# Study Questions: An Antibody Against the PhoU Protein of Sphingomonas

The target is the phosphate transport system regulatory protein PhoU from Sphingomonas, possibly one domain of it.

Target sequence: MTDDPLLLRLGQELDYARRMLDAMGDDLCSDPAVVMRHETALQTVDIAGQMLGHIATVIRSSRREEAVELIGMGDLKARLTRRSLG

Starting antibody, heavy and light variable domains, each numbered sequentially: VH: QVQLQESGPGLVAPSQSLSITCTVSGFLLSTSTINWVRQPPGKGLEWLGMIDYENDESYNSALKSRLSISKDNSKSQVFLKMNSLHTDDTARYYCARMRHDSLDYWGQGTTVTVSS VL: DIVLTQSPASLSASVGETVTITCRASGNILNPIAWYQQKQGKSPQLLVYYADLLEDGVPSRFSGSGSGTQYSLKINSLQPDDFGSYYCQHYSDKIATFGGGTKLEIK

Modelled complex:
């Protein structure tokens, strides 16, 4: 992990946001009518939560470029390794 | 109410195949990564493999030639198959959901005994 | 392949004591260690992820720490419900590995 206290706190806040999304998604998925009507939105919540978790891990790392290469989410990994931000 | 539940054969003969089904509820399988873990009686946890939401599979290198993991998103089921069973494969078999590179919810496990 | 070595393999302690369990990786790891508790006859339960973050519902007397190759789980003021087995876990590049476990018993 990095020894930068601000980056550690930023990563922890990203993980907190991820926890909030996971809790919301788990609660909503307990209702079959919500799942049937809103499945695509629930998928987006799950994926966004997982992205936040991976970003939190990278921010807290002492070797961030190597940490990006270990991300299991192919889309996120590709976007984080691009040369341009566009 | 995230839940995972394993269902397997109980008793299987050596050299035969093992099939275990993990049925999940309270979360979307289509966006989730599911891992398989086993535990021989009185021993530690051994990771077997996983299938992720992008349908990539990964396996314990020592067991890879005998393992297959698949899923059916419409039935909320994940399947583990292991071929060429030995008595050493006697264990409790678990499925578990992965979030943040960690296994946050586990099934209760199913015991499989391999005996002649 | 990363190998995780836990120590001690077993540990006896009394209610109210503080204990520390260690997990050593065979090489430097970038992805954080997770810790699991398994009570006799039950499924494992996640305690700590990302080396030092507590899973929801886990008492604050549990804490994780470490970096590089050395990681620890500390349990302050042991309660009767804390006795059981503890496992560390590493995940990287779609491969998971567990430590050999530590059995925590009543003295």
């Amino acid at each position: 992990m990095t020894d930068d206290p601000l980056l550690l706190r930023l990563g922890q806040e990203l993980d907190y946001a991820r926890r909030m999304l996971d809790a919301m998604g788990d609660d909503l998925c307990s209702d079959p009518a919500v799942v049937m009507r809103h499945e695509t939105a629930l998928q987006t919540v799950d994926i966004a939560g997982q992205m936040l978790g991976h970003i939190a891990t990278v921010i807290r790392s002492s070797r961030r470029e190597e940490a990006v290469e270990l991300i299991g989410m192919g889309d996120l990994k590709a976007r984080l390794t691009r040369r341009s931000l566009g | 109410q995230v839940q995972l539940q394993e269902s397997g054969p109980g008793l299987v003969a050596p050299s035969q195949s093992l099939s275990i089904t993990c049925t999940v509820s309270g979360f979307l399988l289509s966006t989730s990564t599911i891992n398989w873990v086993r535990q021989p009686p009185g021993k530690g946890l051994e990771w077997l493999g996983m299938i992720d939401y992008e349908n990539d599979e990964s396996y314990n290198s020592a067991l890879k030639s005998r393992l297959s993991i698949s899923k059916d998103n419409s039935k909320s089921q994940v399947f583990l198959k292991m071929n060429s069973l030995h008595t050493d494969d006697t264990a409790r078999y678990y499925c578990a959901r992965m979030r943040h590179d960690s296994l946050d919810y586990w099934g209760q496990g199913t015991t499989v005994t391999v005996s002649s | 392949d990363i190998v995780l070595t836990q120590s001690p393999a077993s540990l006896s302690a009394s209610v109210g004591e503080t204990v520390t369990i260690t997990c050593r990786a065979s090489g430097n790891i970038l992805n954080p260690i997770a810790w699991y508790q398994q009570k006799q006859g039950k499924s494992p339960q996640l305690l700590v992820y990302y080396a030092d973050l507590l899973e929801d519902g886990v008492p604050s007397r549990f804490s994780g720490s470490g970096s590089g190759t050395q990681y620890s789980l500390k349990i302050n003021s042991l309660q009767p419900d804390d006795f059981g087995s503890y496992y560390c876990q590493h995940y990287s590049d779609k491969i998971a590995t567990f430590g050999g476990g530590t059995k925590l018993e009543i003295k």

Every structure and every outcome below is computed; none has been measured in a laboratory.

## 1. Light Ser92→Trp

Light Ser92 sits in CDR-L3 and has only slight contact with target Leu70. The substitution puts a large aromatic side chain there. What happens to predicted binding?

Prediction: The design is far less likely to bind, by the model, and the baseline stays as it was. No trustworthy placement of the antibody emerges, so there are no new contacts to read. A likely reason is bulk: Trp is much larger than Ser and may not fit here.

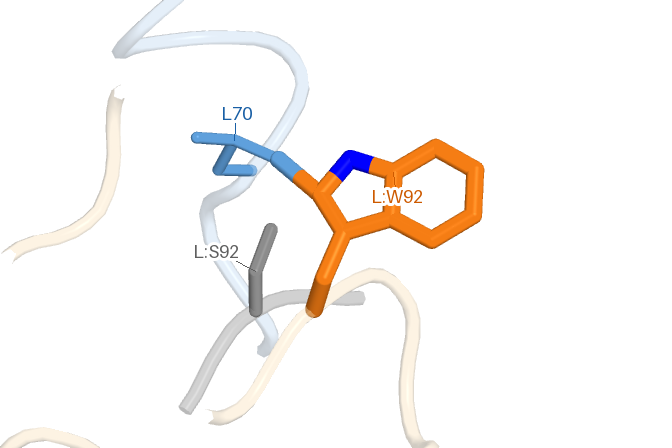
Light Ser92→Trp near target Leu70, with the old side chain in gray, the new one in orange and the target residue in blue. Dashes in these pictures mark polar contacts in a single prediction; the text follows the consensus of the predictions, so the two can differ.

## 2. Light Asp52→Asn

Light Asp52, in CDR-L2, forms a salt bridge with target Arg60. Asn is nearly the same size but carries no charge. How does the design fare?

Prediction: Predicted affinity decreases sharply, and the baseline is kept. The model again finds no reliable pose. The loss probably reflects the missing negative charge, since a neutral Asn cannot form a salt bridge with Arg60.

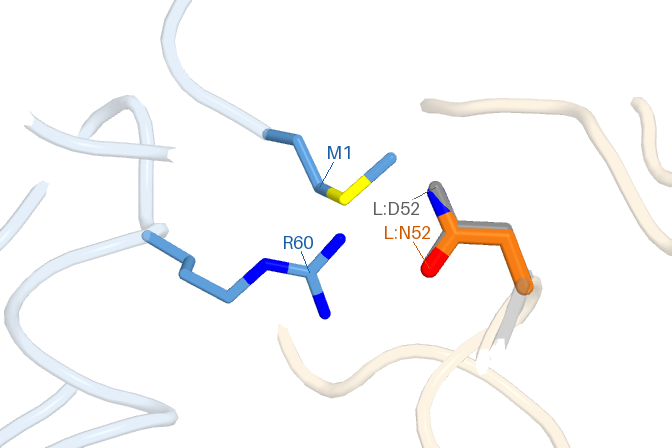
Light Asp52→Asn near target Met1 and Arg60, with the variant laid onto the earlier design's pose.

## 3. Heavy Arg99→Leu

Heavy Arg99, in CDR-H3, makes a salt bridge with target Asp46 and lies against Gln50. Leu is uncharged and greasy. What does the swap do?

Prediction: This substitution is predicted to impair binding severely, so Arg99 remains in the baseline. The antibody has no dependable position on the target. Leu offers nothing to pair with the charge of Asp46, which is the likeliest explanation.

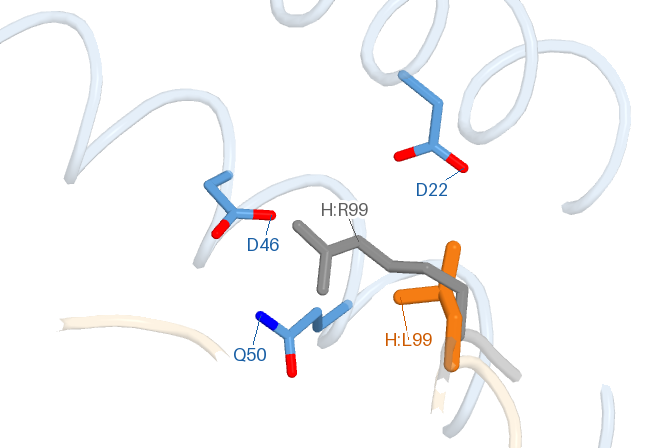
Heavy Arg99→Leu near target Asp22, Asp46 and Gln50.

## 4. Heavy Leu28→Arg + heavy Arg99→Phe + light Asp93→Glu

Heavy Leu28, in CDR-H1, rests against target Cys29, Leu42 and Gln43. Heavy Arg99 holds its salt bridge with Asp46, and light Asp93, in CDR-L3, only grazes Leu70. What do the three changes do together?

Prediction: Predicted binding is greatly reduced, and none of the three is carried forward. Once more the pose cannot be trusted. Phe, like Leu in the previous design, cannot replace the charge of Arg99, which may account for much of the loss. The shares of the other two substitutions cannot be separated.

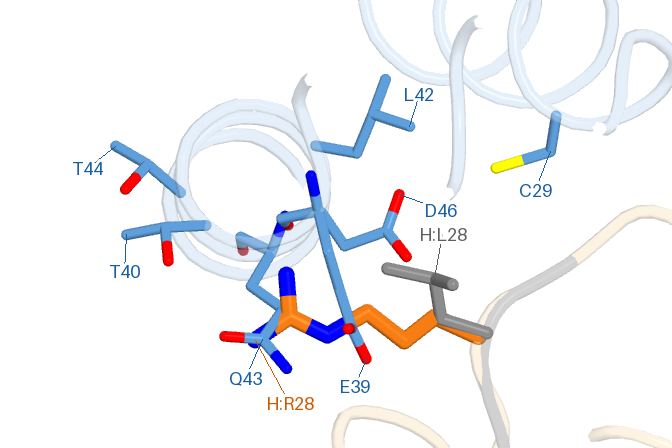
Heavy Leu28→Arg near target Cys29, Glu39, Thr40, Leu42, Gln43, Thr44 and Asp46, with the variant laid onto the earlier design's pose.

## 5. Heavy Asp101→Asn

Heavy Asp101, in CDR-H3, makes only light contact with target His54. Asn removes its negative charge while keeping its size. Does this matter?

Prediction: Predicted affinity increases, and Asn101 joins the baseline. Yet the new side chain touches His54 as lightly as the old one, and heavy Glu54 even loses a hydrogen bond to the backbone of target Gly74. The contacts do not explain the gain.

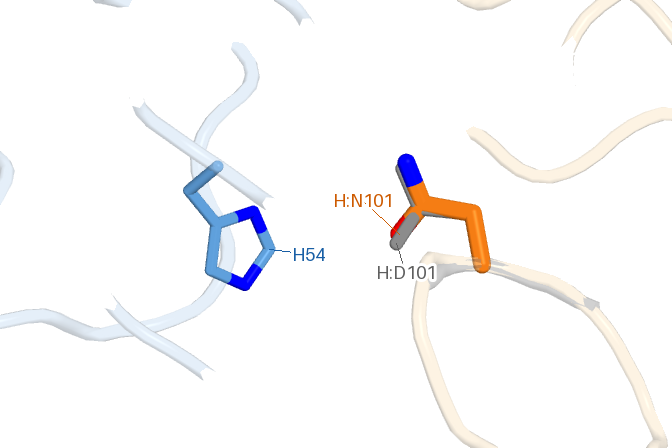
Heavy Asp101→Asn near target His54.

## 6. Light Ser92→Asn

Light Ser92 returns, still only skimming target Leu70. This time the replacement is Asn, polar and far smaller than Trp. What is the effect?

Prediction: Predicted binding is essentially unchanged, and the baseline keeps Ser92. Asn92 meets Leu70 just as weakly. A modest polar side chain seems to be accommodated here without adding anything useful.

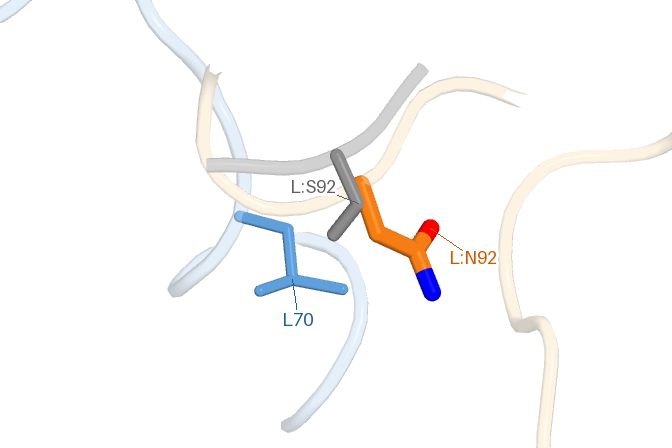
Light Ser92→Asn near target Leu70.

## 7. Light Tyr49→Asp

Light Tyr49 is a framework residue beside CDR-L2. It hydrogen-bonds to target Asp15 and Arg18 and lies against Asp15. What follows when it becomes a short, negatively charged Asp?

Prediction: The design is less likely to bind, by the model, and Tyr49 stays. Asp49 keeps only a faint contact with Arg18. Nearby, light Leu54 gains a backbone hydrogen bond to target Arg19 and light Glu55 a salt bridge with it, while light Asp56 loses its own salt bridge there. Heavy Leu28 also loses contact with Cys29. Asp lacks the aromatic ring of Tyr and shares the negative charge of Asp15, a plausible reason for the decline.

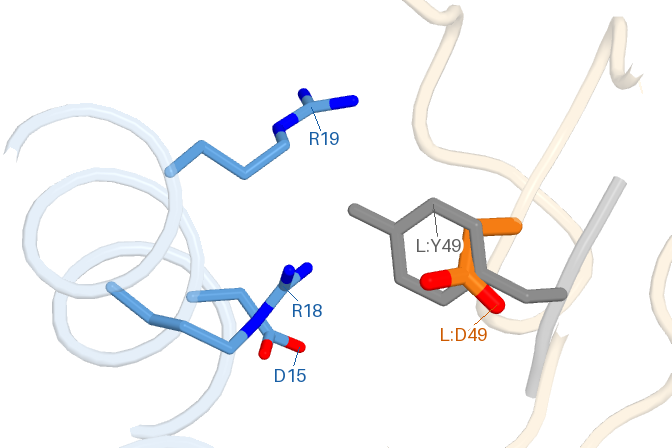
Light Tyr49→Asp near target Asp15, Arg18 and Arg19.

## 8. Light Leu30→Arg

Light Leu30, in CDR-L1, rests against target Arg63, Glu66 and Leu70. Arg is longer and positively charged, with both an acidic and a basic residue nearby. Which way does the prediction go?

Prediction: Predicted affinity drops by a large margin, and Leu30 is retained. Arg30 does form a salt bridge with Glu66 and still touches Leu70, but it also sits close to the like charge of Arg63. Light Asn31 gains contact with Leu70. Elsewhere, heavy Arg97 loses its salt bridge with target Asp26, heavy Val2 leaves Asp26, and light Tyr49 no longer lies against Asp15. Repulsion from Arg63 may contribute to the loss.

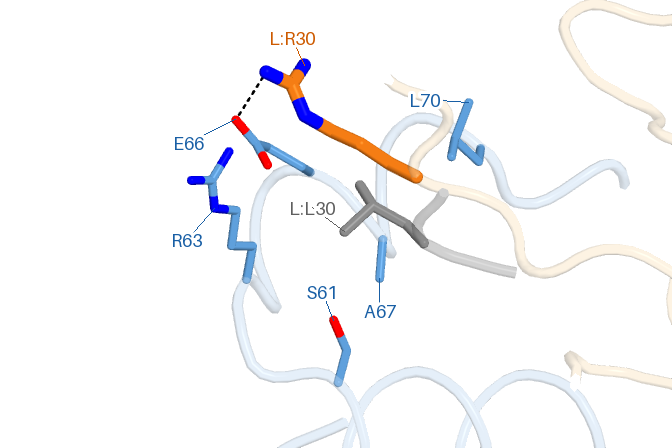
Light Leu30→Arg near target Ser61, Arg63, Glu66, Ala67 and Leu70.

## 9. Heavy Leu28→Trp + heavy His100→Gln + light Leu30→Val

Heavy Leu28 again covers target Cys29, Leu42 and Gln43. Heavy His100, in CDR-H3, touches Arg18 and Gly53, and light Leu30 touches Arg63, Glu66 and Leu70. What does the trio do?

Prediction: Predicted binding is improved, and all three substitutions enter the baseline. Trp28 keeps the old contacts and adds Glu39, both by touch and by hydrogen bond. Gln100 stays against Arg18, and Val30 meets Glu66, Ala67 and Leu70. Heavy Glu54 regains its hydrogen bond to the backbone of Gly74, and light Asn31 reaches Leu70, although heavy Val2 and Arg97 lose Asp26. The larger aromatic surface of Trp28 may help, but no design isolates it from its partners.

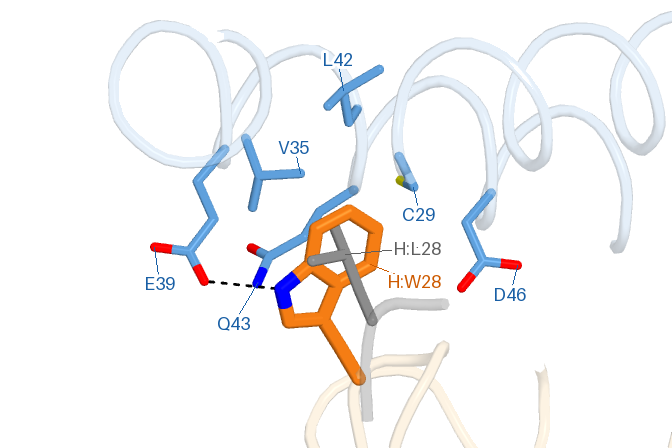
Heavy Leu28→Trp near target Cys29, Val35, Glu39, Leu42, Gln43 and Asp46.

## 10. Light Pro32→Tyr

Light Pro32, in CDR-L1, has no lasting contact with the target. Tyr brings an aromatic ring and a hydroxyl group. Does the change matter?

Prediction: This substitution is predicted to improve binding, and Tyr32 is carried forward. It lies against target Ala67 and Leu70 and hydrogen-bonds to the backbone of Ala67. Heavy Asn101 now hydrogen-bonds to the backbone of Leu70 and Gly72, and heavy Gln100 moves from Arg18 to Gly53. Heavy Glu54 loses its bond to Gly74, and light Asn31 its contact with Leu70. The gain probably comes from Tyr filling a position that made no use of the target.

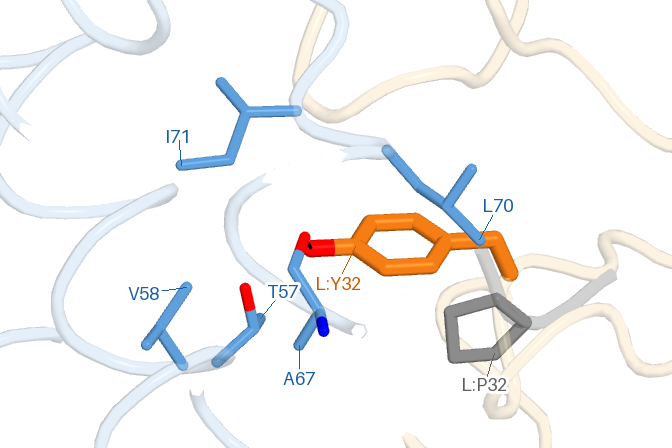
Light Pro32→Tyr near target Thr57, Val58, Ala67, Leu70 and Ile71, with the old binder laid onto the new pose.

## 11. Heavy Thr31→Gly + heavy Tyr53→Leu + heavy Arg99→Tyr

Heavy Thr31, in CDR-H1, touches target Gln43 and Ile47, hydrogen-bonds to Asp46, and makes a backbone hydrogen bond to Gln50. Heavy Tyr53, in CDR-H2, covers Ile47, Met73 and Asp75 and hydrogen-bonds to Asp75. Heavy Arg99 pairs with Asp46 and lies against Gln50. What if all three change?

Prediction: Predicted affinity falls steeply, and the baseline is untouched. Gly31 keeps only the backbone bond to Gln50, and Leu53 has a marginal contact with Ile47. Tyr99 touches Arg18 and Gln50 and hydrogen-bonds to Asp22, while heavy Gln100 bonds to the backbone of Gln50. Both side-chain links to Asp46 are gone, a likely factor, though the three effects cannot be divided.

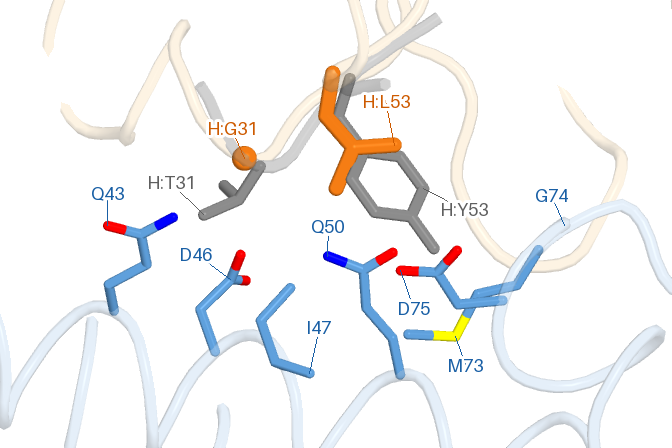
Heavy Thr31→Gly and heavy Tyr53→Leu near target Gln43, Asp46, Ile47, Gln50, Met73, Gly74 and Asp75.

## 12. Light Tyr50→Trp

Light Tyr50, in CDR-L2, lies against target Thr57 and hydrogen-bonds to its backbone. Trp is larger and also aromatic. Is it a better fit?

Prediction: The model sees no real difference, so Tyr50 stays. Trp50 spreads over Met1, Thr57, Arg60 and Ser61 but gives up the hydrogen bond to Thr57. Light Tyr49 gains hydrogen bonds to Asp15 and Arg18, and heavy Gln100 one to the backbone of Gln50. Wider contact may simply offset the lost bond.

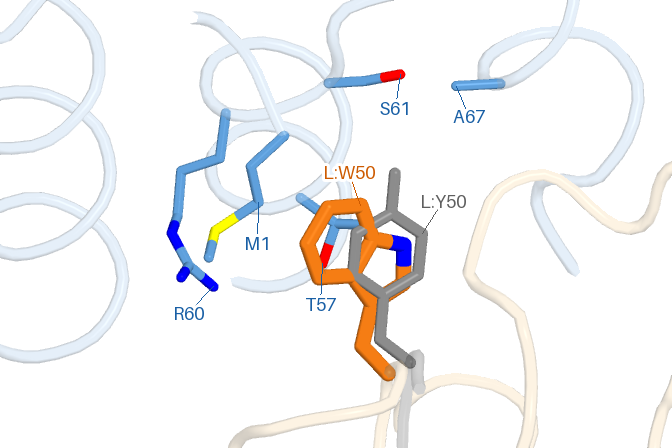
Light Tyr50→Trp near target Met1, Thr57, Arg60, Ser61 and Ala67.

## 13. Heavy Tyr53→Arg + heavy Met98→Phe + light Ser92→Asn

Heavy Tyr53 touches target Ile47, Met73 and Asp75, with a hydrogen bond to Asp75. Heavy Met98, in CDR-H3, has no steady contact, and light Ser92 now rests against Leu70. What does this combination do?

Prediction: Predicted binding is about the same, and the baseline does not move. Arg53 keeps Ile47 and forms a salt bridge with Asp75, but loses Met73. Phe98 touches Gly72, Asn92 stays on Leu70, and light Tyr49 gains a hydrogen bond to Arg18. At position 53, a charge pair may stand in for the contacts of Tyr.

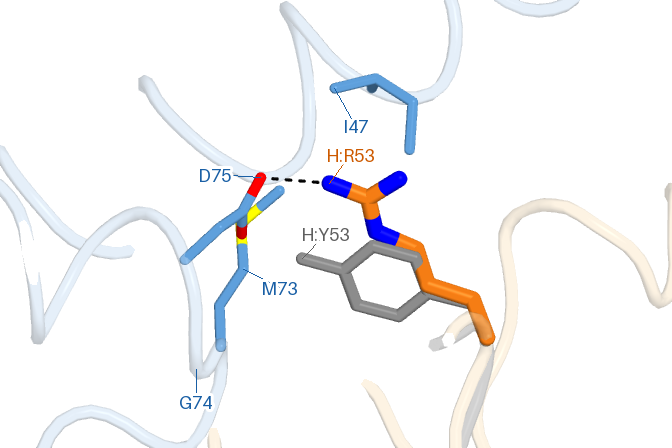
Heavy Tyr53→Arg near target Ile47, Met73, Gly74 and Asp75.

## 14. Heavy Tyr53→Arg + light Ser92→Asn + light Ile95→Ser

Heavy Tyr53 and light Ser92 start from the contacts just described. Light Ile95, in CDR-L3, has no steady contact with the target. Does swapping it for a small polar Ser, alongside the other two changes, alter the picture?

Prediction: Predicted affinity neither rises nor falls appreciably, and no substitution is kept. Arg53 again pairs with Asp75 and touches Ile47, Asn92 remains on Leu70, and Ser95 has no steady contact either. The unchanged heavy Met98 now touches Gly72. As before, the new charge pair may balance what Tyr53 gives up.

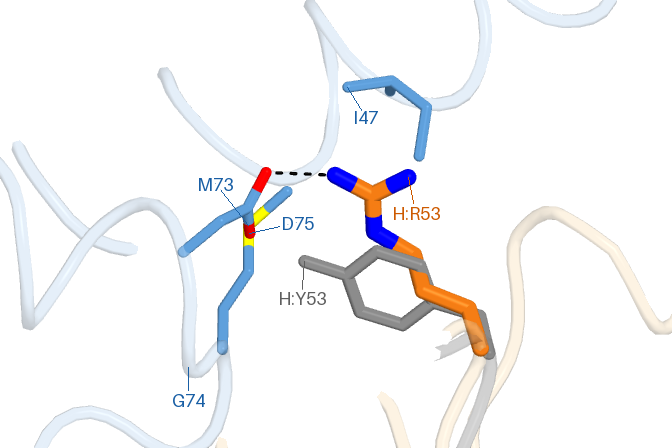
Heavy Tyr53→Arg near target Ile47, Met73, Gly74 and Asp75, in the design that also carries light Ser92→Asn and Ile95→Ser.

## 15. Light Ser92→Asn

In the current baseline, light Ser92 rests against target Leu70, and its neighbor light Asp93 forms a salt bridge with Lys77. What does Asn92 do by itself here?

Prediction: Predicted binding holds level, and Ser92 stays. Asn92 keeps the contact with Leu70. Heavy Glu54 gains contact with Asp75, but light Asp93 loses its salt bridge with Lys77. The substitution makes no new contact of its own, which fits the flat result.

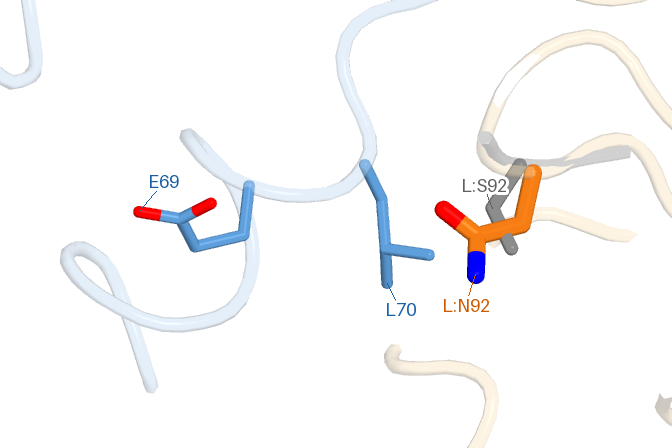
Light Ser92→Asn near target Glu69 and Leu70.

## The overall best design

The best design is the baseline set by light Pro32→Tyr. It carries heavy Leu28→Trp, His100→Gln and Asp101→Asn, with light Leu30→Val and Pro32→Tyr. Its predicted affinity is far higher than that of the starting antibody.

Final antibody, heavy and light variable domains: VH: QVQLQESGPGLVAPSQSLSITCTVSGFWLSTSTINWVRQPPGKGLEWLGMIDYENDESYNSALKSRLSISKDNSKSQVFLKMNSLHTDDTARYYCARMRQNSLDYWGQGTTVTVSS VL: DIVLTQSPASLSASVGETVTITCRASGNIVNYIAWYQQKQGKSPQLLVYYADLLEDGVPSRFSGSGSGTQYSLKINSLQPDDFGSYYCQHYSDKIATFGGGTKLEIK

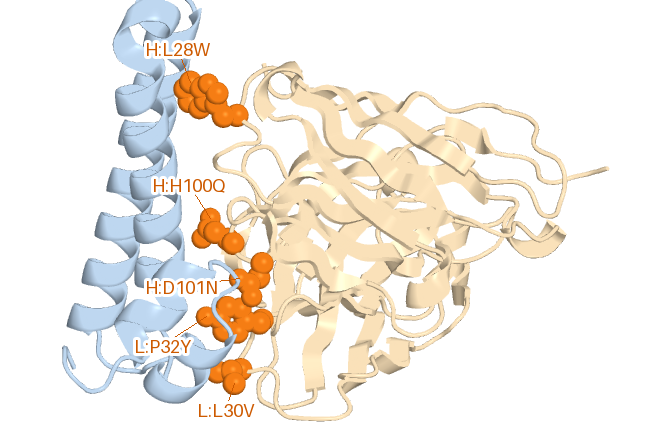
The whole final complex, with the target in pale blue, the binder in pale orange and the side chains that differ from the start as orange spheres.

## What this target wants from a binder

The predictions favor charge pairs at two positions. Heavy 99 wants Arg facing target Asp46: Leu alone fares far worse, as do the combinations containing Phe or Tyr. Light 52 wants Asp facing Arg60, and even Asn is a costly swap.

Aromatic side chains suit several places. Light 32 favors Tyr against Ala67 and Leu70, light 49 favors Tyr over Asp, and light 50 accepts Tyr or Trp near Thr57. Heavy 28 appears to favor Trp around Cys29, Glu39 and Leu42, though that gain came with two other changes.

Light 30 suits a greasy residue such as Leu or Val; avoid Arg beside Arg63. Light 92 tolerates Ser or Asn but not bulky Trp. Heavy 53 appears to accept Tyr or Arg near Asp75. Heavy 101 favors Asn over Asp, for reasons the contacts leave open. Heavy Thr31 contacts Asp46, but its own importance remains untested.